A phenylalanine on one of the target's helices lay at the middle of the site, with a glutamate one turn away. The target was a bacterial carboxymuconolactone decarboxylase-like domain-containing protein, and the binder was a nanobody of 115 residues. All structures and outcomes here were computed, and none was measured.

Target sequence: MPRQTAPRALTSVAPKLVELTDDVLFGDVWERTELSPRDRSLVTVTALAALYRTEQLGFHLELALANGLTKEELGEALTHLAFYAGWPSAMTAVAQLKSIAEEPEGPNS

Starting nanobody: QLQLVESGGGLVQAGGSMRLSCAASRNAGLDPMGWHRQAPGKQRELVAKIILGVTVYADSVKGRFTISRDNTKNTVYLQMNSLKVEDTAVYYCAARSPFTSKYYWGQGTQVTVSS

Residues were numbered sequentially along each chain, without an antibody scheme. In the starting model, binder Asp31, Pro32, Ile51, Arg96 and Pro98 surrounded target Phe59. Target Glu62 formed salt bridges with binder Lys49 and Arg96 and a hydrogen bond with binder Tyr103. A script chose the swaps, applying each set to the best design so far, called the reference.

The binder with N27E and I51Y was predicted to be a far weaker hit than the starting reference. Binder Asn27 in CDR1 had rested against target Arg8, and Ile51 in CDR2 against target Phe59, Glu62 and Leu63. The variant could not be placed reliably on the target. Tyrosine may have been too large for the isoleucine's space, although the swaps were not tested separately. Both were discarded.

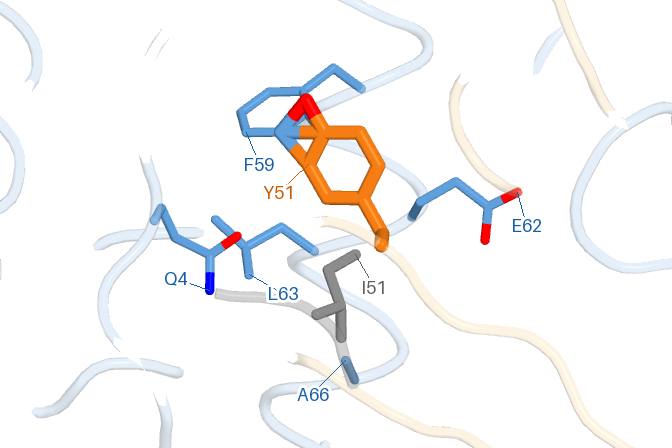
I51Y beside target Phe59, Glu62 and Leu63, with the old side chain gray, the new one orange and target residues blue. Here and below, any dashes link polar atoms that lie close in one sampled model; only those that persist from model to model count as bonds in the text.

Benchmarked against the reference, the G29R and S101N design ranked far lower for predicted binding. Binder Gly29 had grazed the target's N-terminal segment, while Ser101 in CDR3 had hydrogen-bonded to the backbone of target Glu55. No dependable complex emerged to show new contacts. Both swaps added bulk near the target, so crowding was one possible cause, and neither was kept.

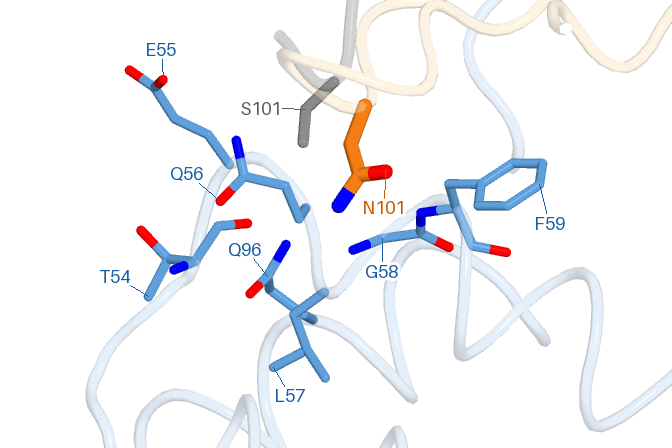
S101N, with the variant laid onto the earlier design's pose, near target Thr54, Glu55 and Gln96.

The L52M, F99W and T100E design probably bound the target better, according to the prediction. Binder Met52 kept the leucine's contacts with target Phe26 and Leu63 and also reached Arg3 and Phe59. Binder Trp99, like the phenylalanine before it, lay against target Ala6, Pro7 and Gln56, but extended to Thr21 and Phe26 and hydrogen-bonded to the backbone of Thr5. An indole offers both a broader surface and an NH donor, which plausibly suited this spot. Binder residue 100 only brushed target Glu55 before and after. All three swaps entered the reference, sharing the credit.

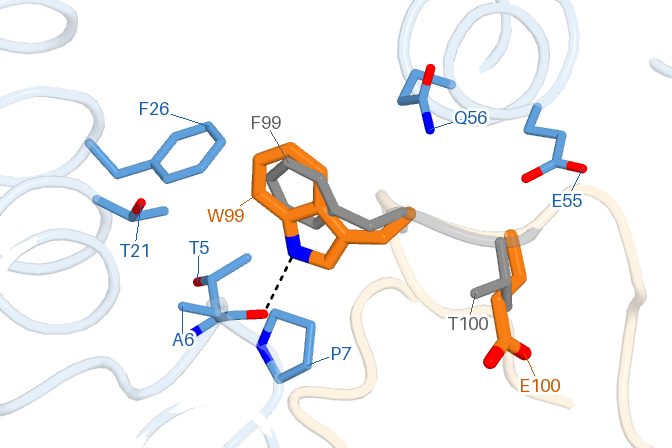
F99W and T100E with target Thr5, Pro7, Thr21, Phe26 and Glu55.

The D31S, I51L and Y103H design showed much poorer predicted binding and was dropped. Binder Asp31 and Ile51 had both touched target Phe59, and binder Tyr103 had hydrogen-bonded to target Glu62. The model gave no trustworthy placement for the variant. Disturbing all three CDRs around the same helix may have been too much, but no single swap could be blamed.

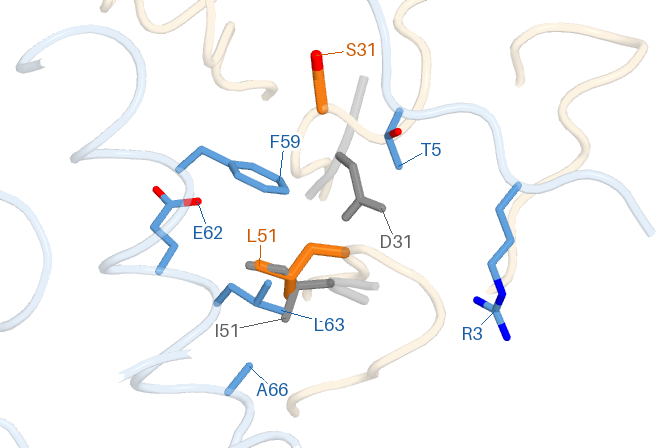
I51L and D31S with target Thr5, Phe59, Glu62 and Leu63.

With D31P and E100S, the binder was a far weaker predicted hit than the reference. Binder Pro31 lost the aspartate's contact with target Phe59, and binder Arg96 also came away from that ring. New hydrogen bonds, from binder Ser100 to target Glu55 and binder Leu30 to target Gln4, did not compensate. A proline directly before Pro32 may have forced CDR1 into a less suitable shape. The reference stood.

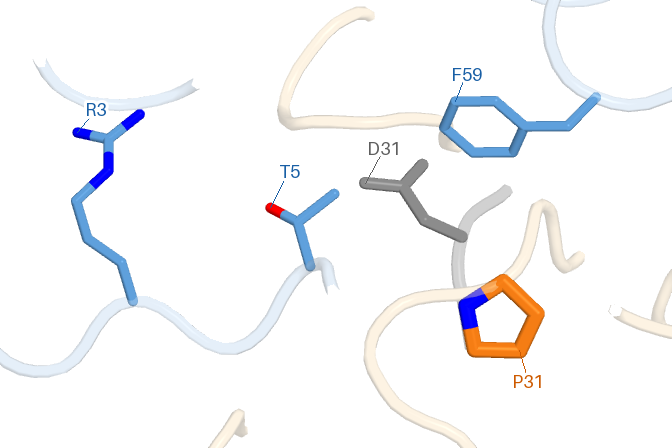
D31P near target Arg3, Thr5 and Phe59.

Set against the reference, the G53K, T55E and W99F design ranked lower for computed binding. Returning binder position 99 to phenylalanine left only its contact with target Pro7 and removed the hydrogen bond to Thr5. Binder Lys53 gained a salt bridge with target Glu31, while binder position 55 stayed out of the interface. The loss of the indole probably outweighed the new charge pair, and the swaps were rejected.

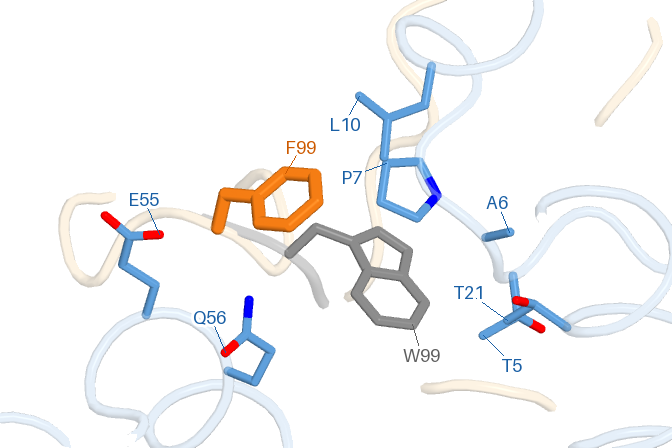
W99F among target Thr5, Ala6, Pro7, Thr21 and Gln56.

The W99Y and S101G design was expected to bind the target worse, and was set aside. Binder Tyr99 still met target Ala6, Pro7 and Gln56, but lacked the tryptophan's reach to Thr21 and Phe26 and its bond to Thr5. Binder position 101 made only glancing contact in either form. This suggested that a polar aromatic ring could not simply stand in for the indole, though glycine may also have loosened the loop.

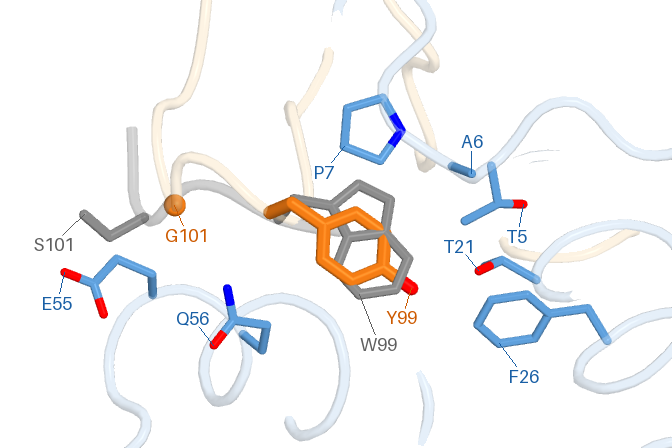
W99Y and S101G with target Pro7, Thr21, Phe26, Glu55 and Gln56.

The N27E, P32Y and Y103N design showed poorer binding in the model. Binder Tyr32 touched target Phe59 and Glu62, as the proline had. However, binder Glu27 lost the asparagine's hydrogen bond to target Gln4, and binder Asn103, presumably too short, lost the tyrosine's packing and hydrogen bond with target Glu62. Those losses were the likelier explanation, and the reference was unchanged.

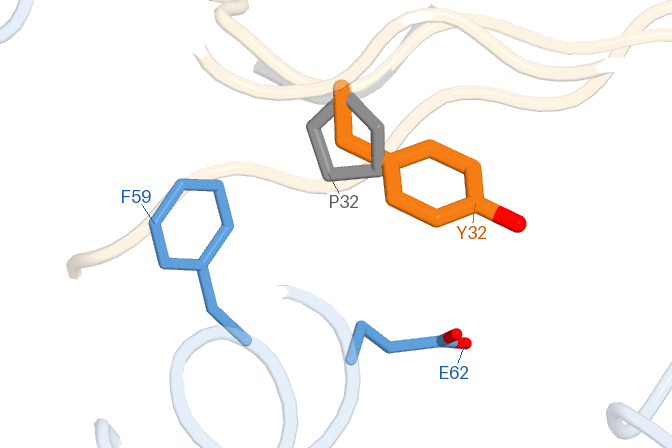
P32Y beside target Phe59 and Glu62.

The binder with D31G and P32Y was a stronger predicted hit and became the reference. Binder Tyr32 lay against target Phe59, though without the proline's contact to Glu62, and binder Gly31 only skimmed the ring that the aspartate had leaned on. The contacts did not readily explain the gain. Adding glycine and removing proline may have freed CDR1 to seat one aromatic ring against another. Since P32Y had also appeared in the preceding design, its accompanying swaps evidently mattered.

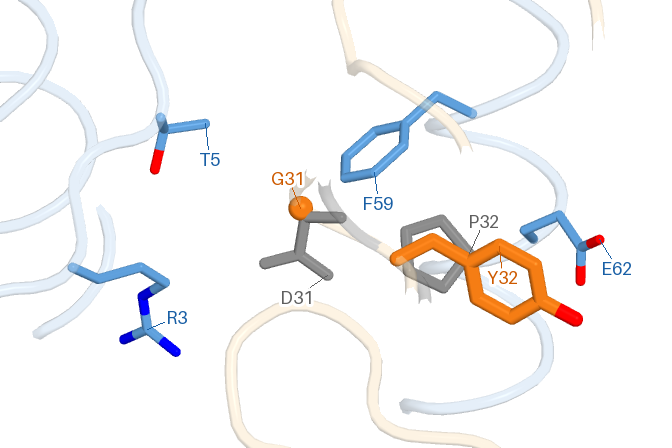
P32Y and D31G with target Arg3, Thr5, Phe59 and Glu62.

Compared with this reference, the S97V and Y103H design ranked far lower for predicted binding. Binder His103 still hydrogen-bonded to target Glu62 and added a bond to target Glu105, but the tyrosine's packing against Glu62 was gone. Binder Val97 lost the serine's faint contact with target Phe59. These small changes hardly accounted for so large a drop; perhaps the branched valine also altered CDR3. Neither swap was retained.

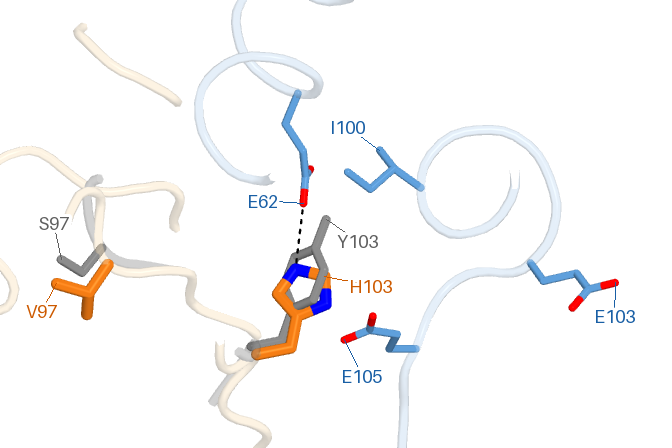
Y103H and S97V with target Glu62, Ile100, Glu103 and Glu105.

The V56Y and W99N design probably bound worse, as modelled. Binder Val56 had sat against target Ala66, whereas the larger tyrosine found no lasting partner. Binder Asn99 touched target Pro7 and hydrogen-bonded to Gln56, but gave up Thr21, Phe26 and the bond to Thr5. Both swaps removed nonpolar contact, a likely reason for the decline, and both were discarded.

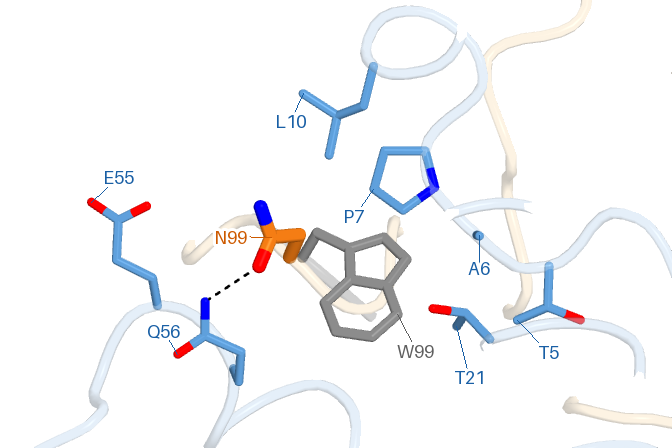
W99N among target Thr5, Pro7, Thr21 and Gln56.

The G31R and S101D design showed better predicted binding. Where glycine had offered almost nothing, binder Arg31 stretched along target Arg3, Thr5 and Phe59 and hydrogen-bonded to Thr5, despite the nearby positive charge of Arg3. Binder Asp101 kept the serine's backbone bond with target Glu55, adding contact with target Thr54 and a hydrogen bond to target Gln96. In the framework, binder His36 and Arg44 also engaged target Glu103. Either swap could have supplied the gain, and both were carried forward.

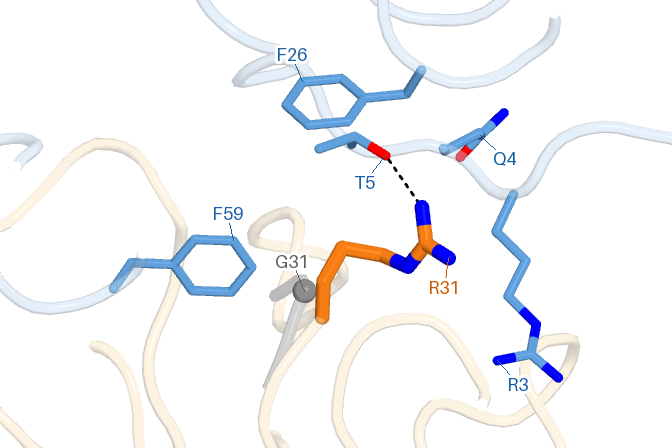
G31R with target Arg3, Gln4, Thr5 and Phe59.

With K49R and S97R, the binder was predicted to be a weaker hit than the new reference. Binder Arg49 preserved the lysine's salt bridge to target Glu62, and binder Arg97, like serine, scarcely reached target Phe59. Elsewhere, binder Trp99 lost target Phe26 and binder Asn27 lost its bond to target Gln4, although other backbone bonds appeared. The larger side chains may have shifted the fit indirectly. They were not kept.

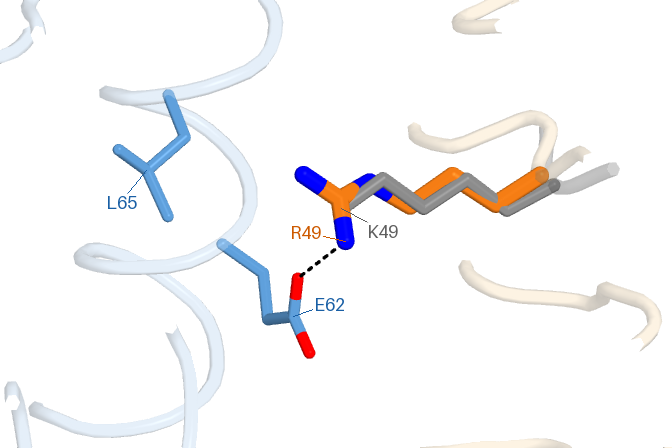
K49R beside target Glu62 and Leu65.

Benchmarked against the reference, the P98M and W99T design ranked far lower for computed binding and was dropped. Binder Met98 retained the proline's contact with target Phe59 but not Thr5. Binder Thr99 lost everything the tryptophan had touched and merely grazed target Glu55. This agreed with the other replacements of Trp99, though removing the proline may also have relaxed a useful bend in CDR3.

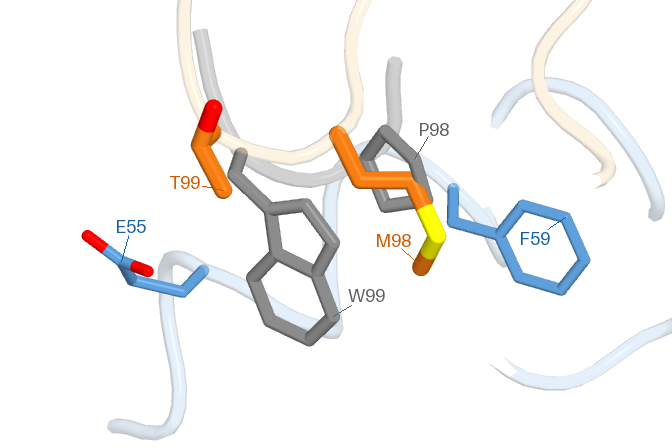
W99T and P98M, with the old binder laid onto the new pose, near target Glu55 and Phe59.

The Y32V and I51H design was expected to bind the target far worse. Binder Tyr32 and Ile51 had both covered target Phe59 and Glu62, and without them the model found no convincing arrangement. Shrinking one side chain while making the other polar probably spoiled the packing around the phenylalanine. The reference remained in place.

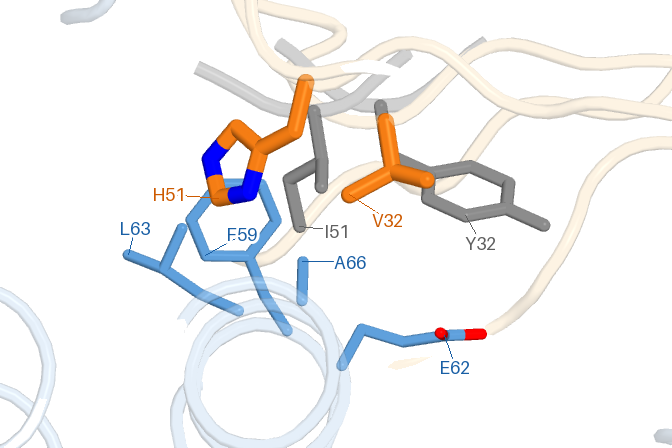
I51H and Y32V, with the variant laid onto the earlier design's pose, near target Phe59, Glu62 and Leu63.

The I51L and E100K design showed much poorer predicted binding and was rejected. Binder Leu51 kept target Glu62 and Leu63 but traded Phe59 for Ala66. Binder Lys100, like the glutamate, made only marginal contact with target Glu55. Leucine matches isoleucine in size but branches farther from the backbone, so shape was a plausible cause, although the charge reversal at position 100 could not be excluded.

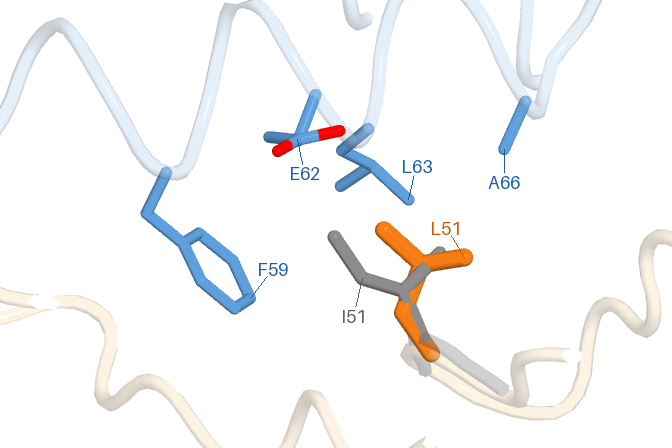
I51L with target Phe59, Glu62, Leu63 and Ala66.

The best design overall carried D31R, P32Y, L52M, F99W, T100E and S101D relative to the start. It ranked far above the starting nanobody for predicted binding, and its interface was modelled with confidence.

Final nanobody: QLQLVESGGGLVQAGGSMRLSCAASRNAGLRYMGWHRQAPGKQRELVAKIIMGVTVYADSVKGRFTISRDNTKNTVYLQMNSLKVEDTAVYYCAARSPWEDKYYWGQGTQVTVSS

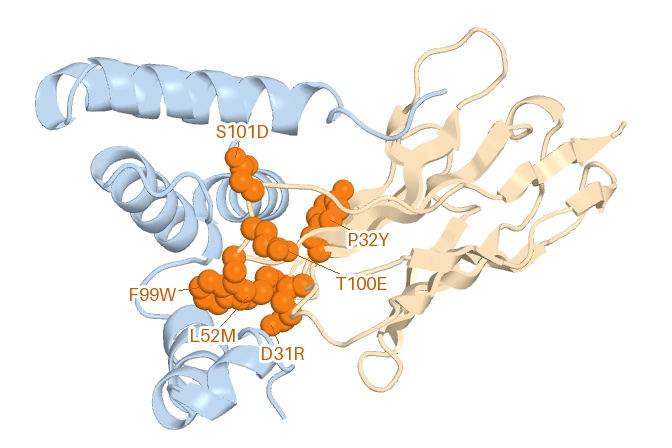
The whole final complex, with the target pale blue, the binder pale orange and side chains that differ from the start as orange spheres.

The predictions favored a binder that enclosed target Phe59, using isoleucine at position 51, tyrosine at 32, proline at 98 and the long side chains of Arg31 and Met52. They also favored tryptophan at binder position 99, broad enough to reach target Thr21 and Phe26 while bonding to the backbone of Thr5. Around this packing, binder Lys49 and Tyr103 supplied polar partners for target Glu62, and binder Asp101 for target Glu55 and Gln96.

Because swaps always came in groups, these preferences were inferences. Still, every design that replaced binder Ile51, Trp99 or Tyr103 ranked lower, as did the one with proline at 31. The predictions argued against a smaller side chain at 99, against even a similar-looking substitute at 51, and against giving up close packing for an extra hydrogen bond or salt bridge at the rim.